# Antibody recognition of the strand face, acidic helix and C-terminal tail of a sulfur carrier protein

## The chemical problem

The target was the molybdopterin synthase sulfur carrier subunit from Paragonimus, a small protein whose family carries sulfur on a C-terminal Gly-Gly tail. The site combines three surfaces: nonpolar strand residues (Phe12, Leu84) beside the charged Arg61, a helix edge bearing Glu14, Lys16 and Glu17, and the tail from Pro85 to Gly90, which offers Phe87 and much exposed backbone. A binder must therefore be greasy, charged and polar in neighbouring places.

The structures and the changes in binding were both computed by a prediction model; nothing was measured at the bench. Residues are numbered sequentially along each chain.

Target sequence: MRELHQIKALFFGESKEIVGTSCGIIDLPAECTVRQLLDSIFDKFPKLLPLRGSLLLALDRKLIDLSDYTALYHLTSSSELAVLPPFSGG

Starting antibody Fv: VH: QVQLQESGPELVKPGASVKISCKASGYTSSDDATSWVKQSNGKSLEWIGIILPALGITNYNQKFKGKATLTVDQASSTAYMQLNSLTSEDSAVYYCVRNPGSKTSPMYWGQGTTLTVSS VL: DIVLTQSPSSIYASLGERVTLTCKASQDIKYYLNWFQQKPGKSPKTLIYRNSNLADGVPSRFSGGGSGQDYSLTISSLEFEDIGIYYCLQAYKTPSTFGGGTRLEIK

Computed backbone of the complex, before any changes:
């Protein structure tokens, strides 16, 4: 049984408009791959699925390289995950 | 509407650094980001990078990593771009662009900053 | 990187004519396309954002449209003030990229 952390998710711009709130909670293991991060986000907030190919993510204010789905990230209970829209002029 | 005021033209020597400012006024939102664009020879346009001021998150075009550093002073609504190790290839007009977070607002362009790097 | 190909490179048209500019992307950009106009010696001015939304203060003779990889800007009735270079910009994926521009001139 893997321990899950309740990770604060922050939504900006179009992602905030789609989910209808500026923040939420995602349950994530302390070590997760990029794939696990993305799958958990879309599981909790399925309305974001149309953005899967273009979303940007930042962990503790640092952008994540989403091109390698197997890359591992370490999370703590104080970690923040920012969900950013693609670069669009409104 | 948003108005963006960039700092004035710069004439600098090779190897120097320059810091260009972009002050926003008018209607703005905390979700708005600032991006930067290089225009060479009056035509060629290249996106340099973007900064989201609320968290200071930056994303750079790979071509400009190490060349450009983006920062923001949220209290003064001013974004900055520092360009390092200048060469003649860096001579161009640089625009700041306000990228709104809302679907209901367009992108707004600064007036441009002409940078001339000469020996 | 997503390549945007604008065509034609130049348009010579008469006052009052309907003018259409195109922008083709190398992949689906999901309507994240902007159009802007640049007159000689001036900064760019946004005309259309998110494919089809007209920016404030832009005349209603301008319209944008398209989907997938194929987008267009239409001027329903050309005016003298429309002379300039028109660029498309995709904001779908990093790095954002620009088309090469279409120069519009009056015959």

In this starting design, heavy-chain CDR-H2 covered Phe12, Arg61, Leu63 and Phe87. Heavy-chain Asp31 paired with Lys16, and light-chain Tyr32 and Arg50 both engaged Glu14.

## CDR-H2 and the light-chain contacts to Glu14

Trial 1 combined heavy-chain L55I/S102Y with light-chain R50N. Predicted affinity was essentially unchanged, so the current lead stayed the starting design. Ser102 had only grazed Glu17; Tyr102 packed against Gly13, Pro85 and Phe87, and its side chain hydrogen-bonded to tail backbone. Asn50 lost the salt bridge to target Glu14. The aromatic gain may have offset the lost charge pair, though the pose also shifted.

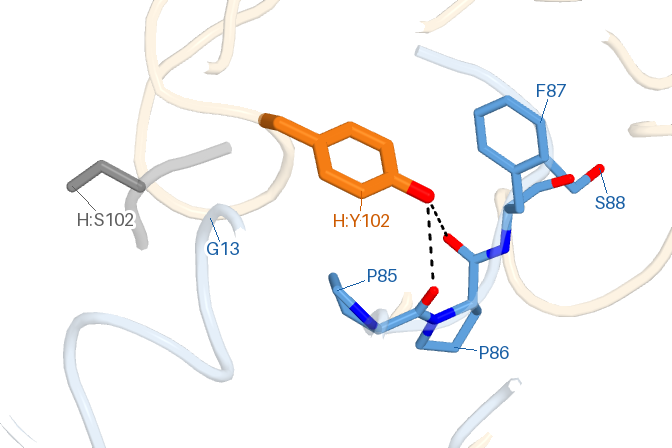
Heavy-chain S102Y near target Gly13, Pro85, Phe87 and Ser88, with the old side chain in gray, the new one in orange and target residues in blue. Throughout, dashed lines are the polar contacts of just the one model drawn; a bond that most other predictions lack is treated as absent in the text.

Trial 2 paired heavy-chain N59A with light-chain Y32S/S96L. The modelled interface deteriorated, and the lead was kept. Asn59 had packed on Leu63 and Phe87, whereas Ala59 only brushed Leu63. Ser32 gave up Tyr32's hydrogen bond to Glu14 and its packing on Pro86. Leu96 found no lasting contact. Both shortened side chains probably left surface uncovered.

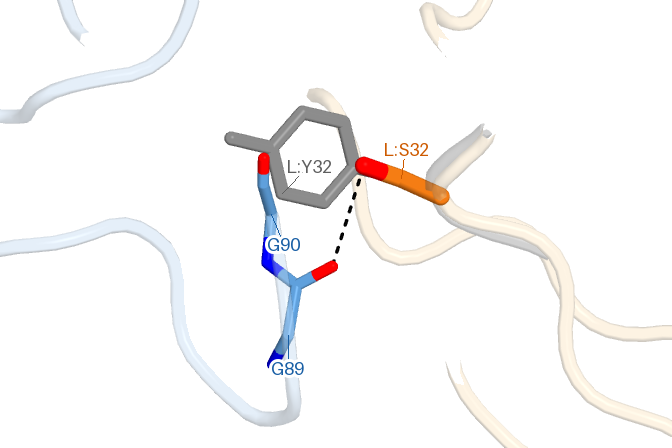
Light-chain Y32S, shown with target Gly89 and Gly90.

Trial 3 tested heavy-chain I50R/L55I with light-chain Y32V. By the model, binding was about as likely as before, and the lead did not change. Arg50 exchanged Ile50's packing on Phe87 for a side-chain hydrogen bond to the Gly90 backbone. Ile55 held Phe12, added Leu84, and met Arg61 through a backbone hydrogen bond. Val32 lost Glu14. With a shifted pose, gains and losses cannot be assigned to single residues.

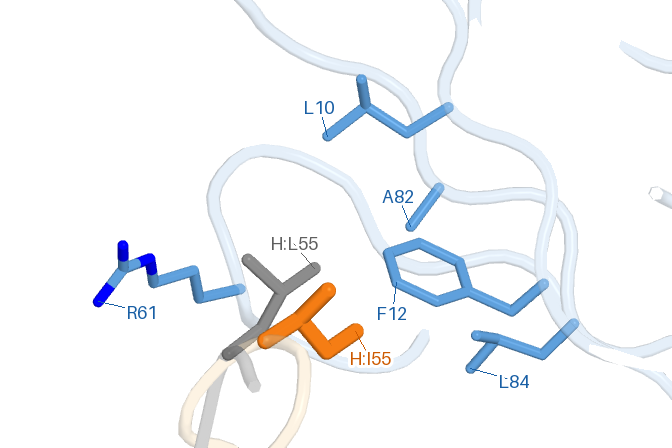
Heavy-chain L55I beside target Phe12, Arg61, Ala82 and Leu84.

Trial 4 joined heavy-chain N59L to light-chain N34L/R50L. Predicted affinity was lower, and the lead stood. Leu59 kept Leu63 but lost Phe87; Leu34 merely grazed Ser88; Leu50 could not form the salt bridge that Arg50 made with Glu14. Replacing a charged side chain with a nonpolar one beside an acid is a likely cost, but the three replacements were not separated.

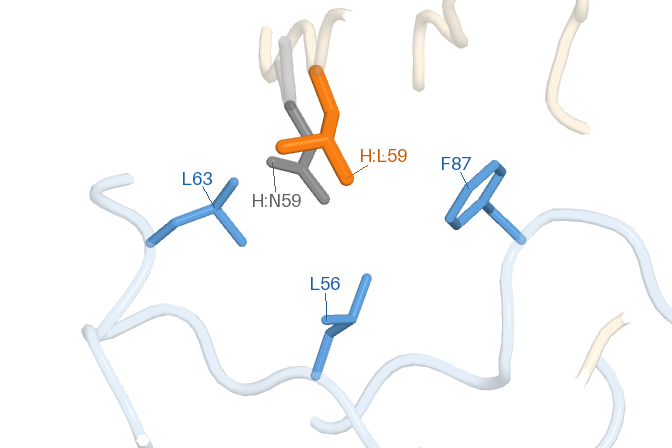
Heavy-chain N59L with target Leu56, Leu63 and Phe87.

## The charged helix edge

Trial 5 brought together heavy-chain D31E/T58L and light-chain Y32R. The design was less likely to bind, by the model, and was not adopted. Glu31 preserved the salt bridge to Lys16 but lost the hydrogen bond to the Gly13 backbone. Leu58, like Thr58, only skimmed Leu63. Arg32 formed a salt bridge with Glu14 yet no longer packed on Pro86, which suggests that charge alone did not replace the aromatic ring.

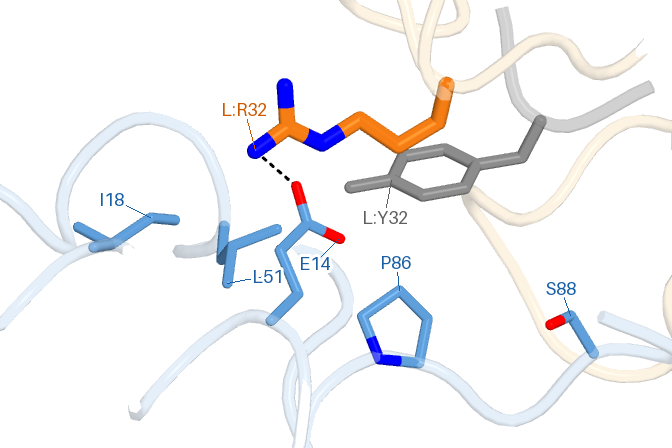
Light-chain Y32R facing target Glu14, Leu51, Pro86 and Ser88.

Trial 6 made two heavy-chain replacements, L52V/S102N. No meaningful change in predicted affinity followed, and the lead remained. Val52 packed on Phe87 instead of Phe12, while Asn102 grazed Glu17 just as Ser102 had. Valine is smaller than leucine but still nonpolar, which may be why it was tolerated.

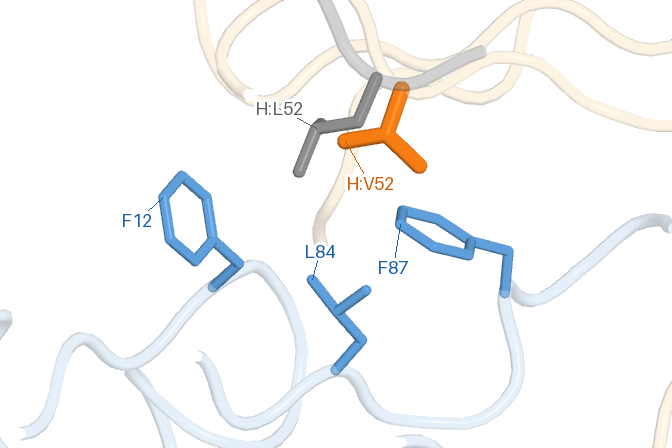
Heavy-chain L52V with target Phe12, Leu84 and Phe87.

Trial 7 put heavy-chain T58P/S102R together with light-chain Y32N. The modelled interface was worse, leaving the lead in place. Arg102 packed on Glu17, an apparent gain, and Pro58 still only brushed Leu63. Asn32, however, kept none of Tyr32's contacts with Glu14 and Pro86, a plausible but unisolated cause.

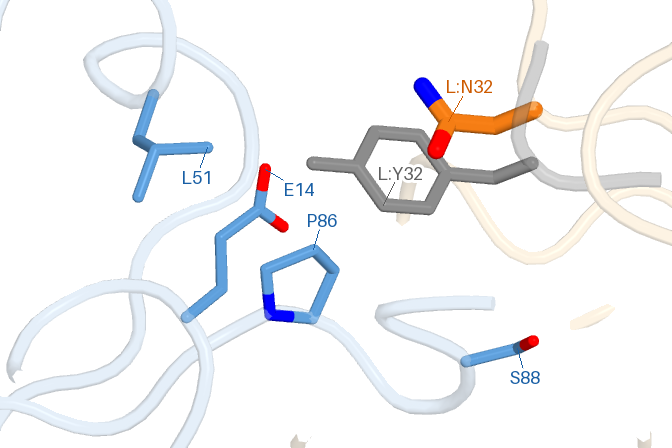
Light-chain Y32N near target Glu14, Leu51, Pro86 and Ser88.

## CDR-H3 between the helix and the tail

Trial 8 introduced heavy-chain G101L/K103R and light-chain S96A. Predicted affinity was higher, and all three replacements were carried into a new lead. Gly101 had only grazed the helix edge; Leu101 packed on Pro85 and Phe87 and made a backbone-to-backbone hydrogen bond with Glu14. Arg103 stayed on Glu14 and added a backbone hydrogen bond to Glu17. Ala96 settled on Ser88 and Gly89. A nonpolar side chain at 101 plausibly suited the greasy tail residues.

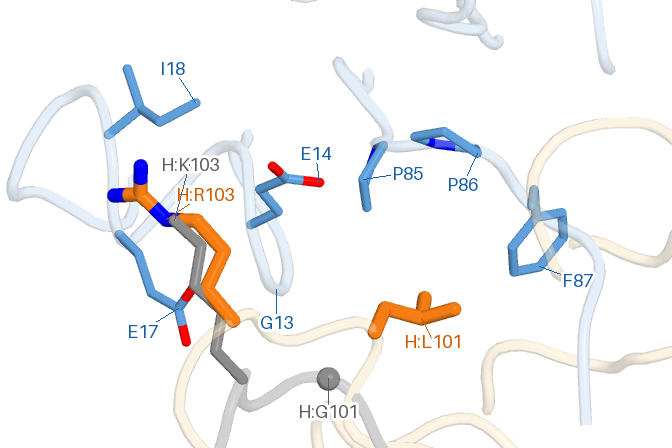
Heavy-chain G101L/K103R with target Glu14, Glu17, Pro85 and Phe87.

Trial 9 added heavy-chain S30D/M107S and light-chain T94A. The model again judged binding more likely, and these replacements joined the lead. Met107 had packed on Gly90; Ser107 used its side chain to hydrogen-bond to that glycine's backbone. Asp30 touched nothing, and Ala94 grazed Phe87 and Ser88 as Thr94 had. The small polar serine may suit exposed backbone, but its share of the gain is unknown.

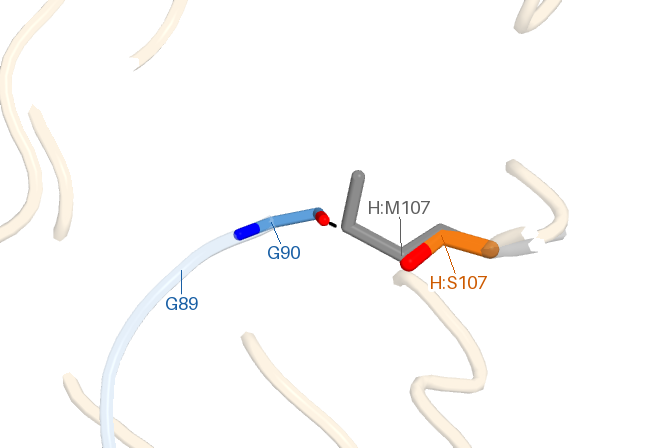
Heavy-chain M107S at target Gly89 and Gly90.

Trial 10 placed three charged residues in the heavy chain, N59E/L101R/S102R. Predicted affinity was far lower, and the lead was retained. In that lead, Asn59 packed on Leu63 and Phe87 and hydrogen-bonded to the Phe87 backbone, Leu101 covered Pro85 and Phe87, and Ser102 hydrogen-bonded to Glu17. The model could not place the altered antibody reliably, so no new contacts can be interpreted. Putting charge where Leu101 met nonpolar residues is one possible reason.

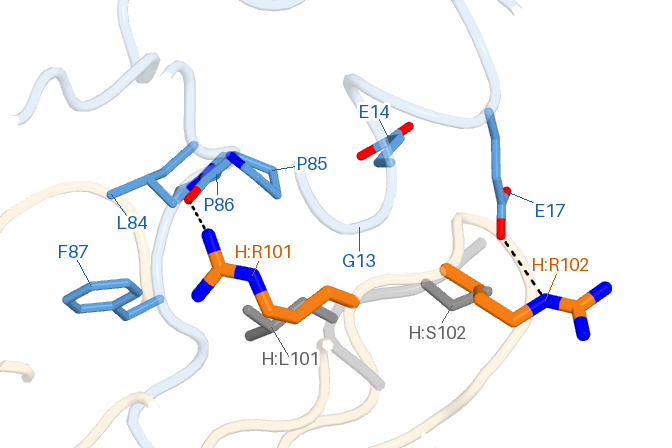
Heavy-chain L101R/S102R with target Glu14, Glu17, Pro85 and Phe87.

## Loop edges and the pocket around Arg61

Trial 11 changed heavy-chain P53L and light-chain A55G. The modelled interface improved, and both replacements entered the lead. Neither position touched the target before or after. Elsewhere, Arg103 gained a salt bridge with Glu17, while Asn99 lost its hydrogen bond to the Ser88 backbone. These mixed changes do not explain the improvement.

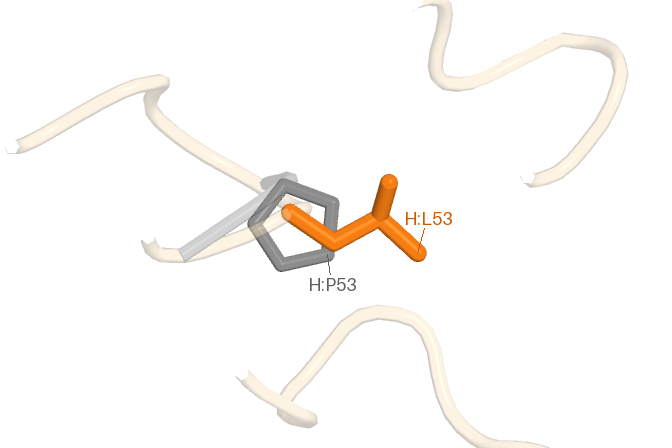
Heavy-chain P53L, with no target residue close enough to be drawn.

Trial 12 combined heavy-chain I57Y/V97S with light-chain Y32K. The result was much less likely to bind, by the model, and the lead was unchanged. Ile57 had packed on Ala58, Arg61, Leu63 and Phe87; Tyr57 kept the first two but turned to Ala82 and Leu84. Ser97 lost Val97's contact with Gly90. Lys32 paired with Glu14 but abandoned Pro86. The larger ring at 57 may have fitted poorly, though any of the three could have contributed.

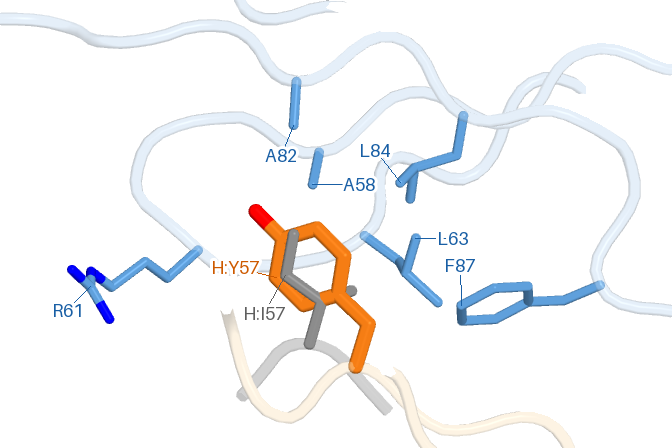
Heavy-chain I57Y with target Ala58, Arg61, Leu63, Leu84 and Phe87.

Trial 13 altered the heavy chain at three places, S35Q/V97H/L101N. Predicted affinity fell, and the lead was kept. Gln35 packed on Gly89 but lost Ser35's hydrogen bond to its backbone, and His97 only grazed Gly90. Asn101 retained the backbone pairing with Glu14 and the contact with Pro85, but not Phe87. Polar asparagine probably served that aromatic residue less well than leucine.

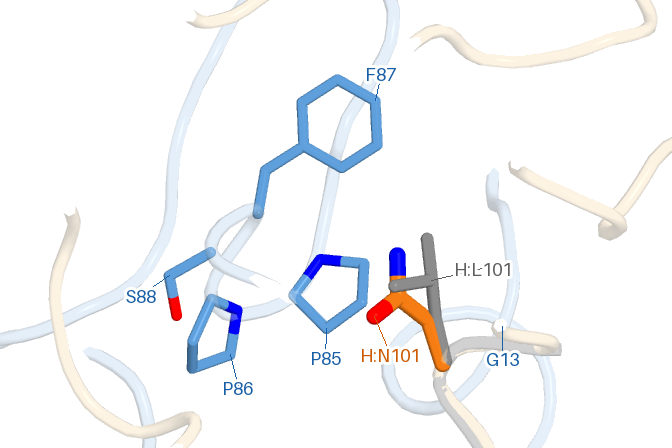
Heavy-chain L101N near target Gly13, Pro85, Phe87 and Ser88.

## The nonpolar centre of CDR-H2

Trial 14 tried heavy-chain L52M/I57W/N99K. The modelled interface deteriorated sharply, and the lead held. Met52 kept Phe12 and Phe87 and added Leu84; Lys99 packed on Gly90. Trp57, like Tyr57 earlier, left Leu63 and Phe87 for Ala82 and Leu84, despite a new side-chain hydrogen bond to the Arg61 backbone. Excess bulk at 57 is again a reasonable suspicion.

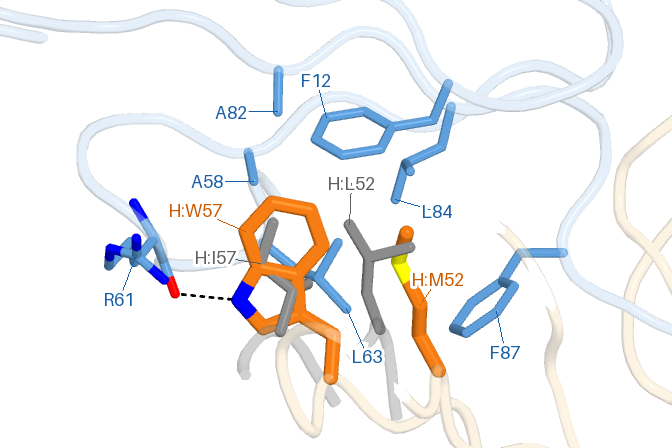
Heavy-chain L52M/I57W with target Phe12, Arg61, Leu63, Leu84 and Phe87.

Trial 15 joined heavy-chain L52W/L55K to light-chain Y32F. Predicted affinity dropped heavily, so the lead was not replaced. Trp52 left Phe12 and Phe87 for Leu56 and Leu84. Lys55 reached Glu80 in a salt bridge but sat near Arg61, whose like charge probably counted against it. Phe32 still packed on Pro86 without the hydrogen bond to Glu14. The pose moved as well.

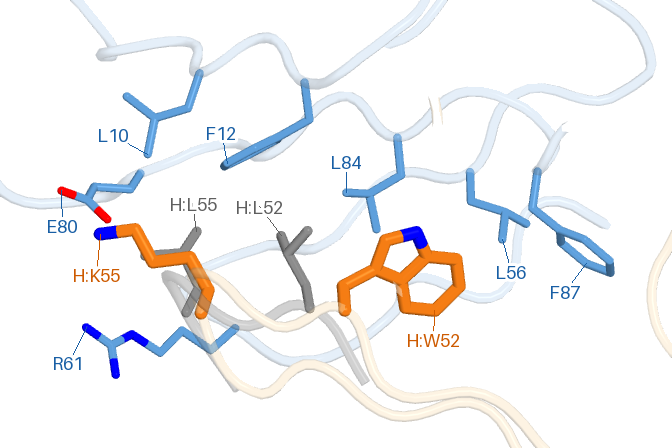
Heavy-chain L52W/L55K with target Phe12, Leu56, Arg61, Glu80 and Leu84.

Trial 16 tested heavy-chain I50K/L52T/I57M. Binding was far less likely, by the model, and the lead again stayed as it was. Lys50 kept Phe87 but lost Ser88, Thr52 barely reached Leu84, and Met57 exchanged Phe87 for Leu84. Ser35 and Trp47 also lost their hydrogen bonds to the Gly89 backbone. Threonine's polarity may have weakened the nonpolar centre.

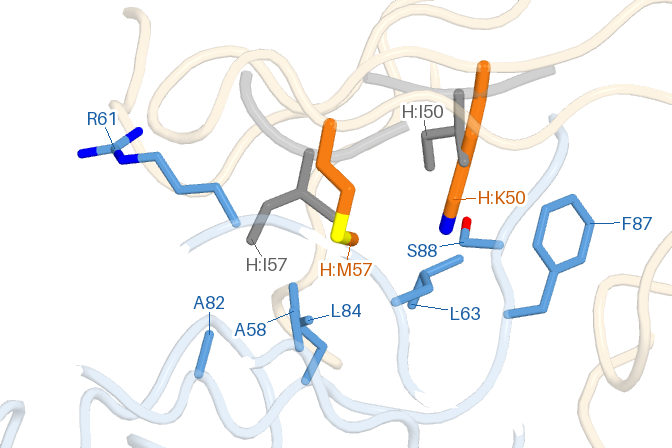
Heavy-chain I50K/I57M with target Arg61, Leu63, Leu84, Phe87 and Ser88.

## The resulting antibody

The best design overall was the lead set in trial 11, with a predicted affinity far above the starting design's. It carried heavy-chain S30D/P53L/G101L/K103R/M107S and light-chain A55G/T94A/S96A.

Final antibody Fv: VH: QVQLQESGPELVKPGASVKISCKASGYTSDDDATSWVKQSNGKSLEWIGIILLALGITNYNQKFKGKATLTVDQASSTAYMQLNSLTSEDSAVYYCVRNPLSRTSPSYWGQGTTLTVSS VL: DIVLTQSPSSIYASLGERVTLTCKASQDIKYYLNWFQQKPGKSPKTLIYRNSNLGDGVPSRFSGGGSGQDYSLTISSLEFEDIGIYYCLQAYKAPATFGGGTRLEIK

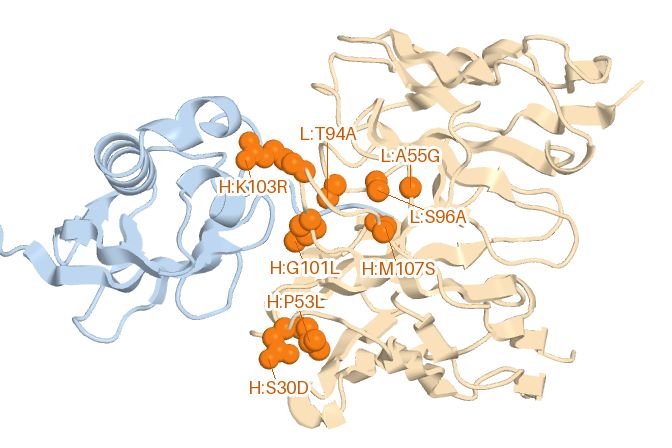
The whole final complex, with the target in pale blue, the antibody in pale orange and the side chains that differ from the start as orange spheres.

## What this target wants from a binder

The predictions favor a nonpolar CDR-H2 centre. At heavy-chain 57, isoleucine is the safest choice: tyrosine, tryptophan and methionine all appeared in much weaker designs. Position 52 accepted valine as well as leucine, whereas methionine, tryptophan and threonine came with large losses. Position 55 tolerated isoleucine, but lysine near Arg61 is best avoided. Asn59 deserves keeping, since alanine, leucine and glutamate each accompanied a decline.

In CDR-H3, leucine at 101 suits Pro85 and Phe87 better than arginine or asparagine seem to, and Arg103 suits the acidic Glu14 and Glu17. The tail backbone is well served by small polar side chains, namely Ser35 and Ser107, while Val97 covers Gly90.

On the light chain, Tyr32 combines a hydrogen bond to Glu14 with packing on Pro86. None of its six replacements gave a better design, although valine appeared in one that held level. Arg50 adds a salt bridge to Glu14, but that pair was not indispensable, because asparagine appeared in a design of equal standing.

Most of these replacements were tested in combination, so the lessons are leanings rather than proofs. Gains also came with residues that touch nothing, a reminder that contacts do not account for everything the model predicts.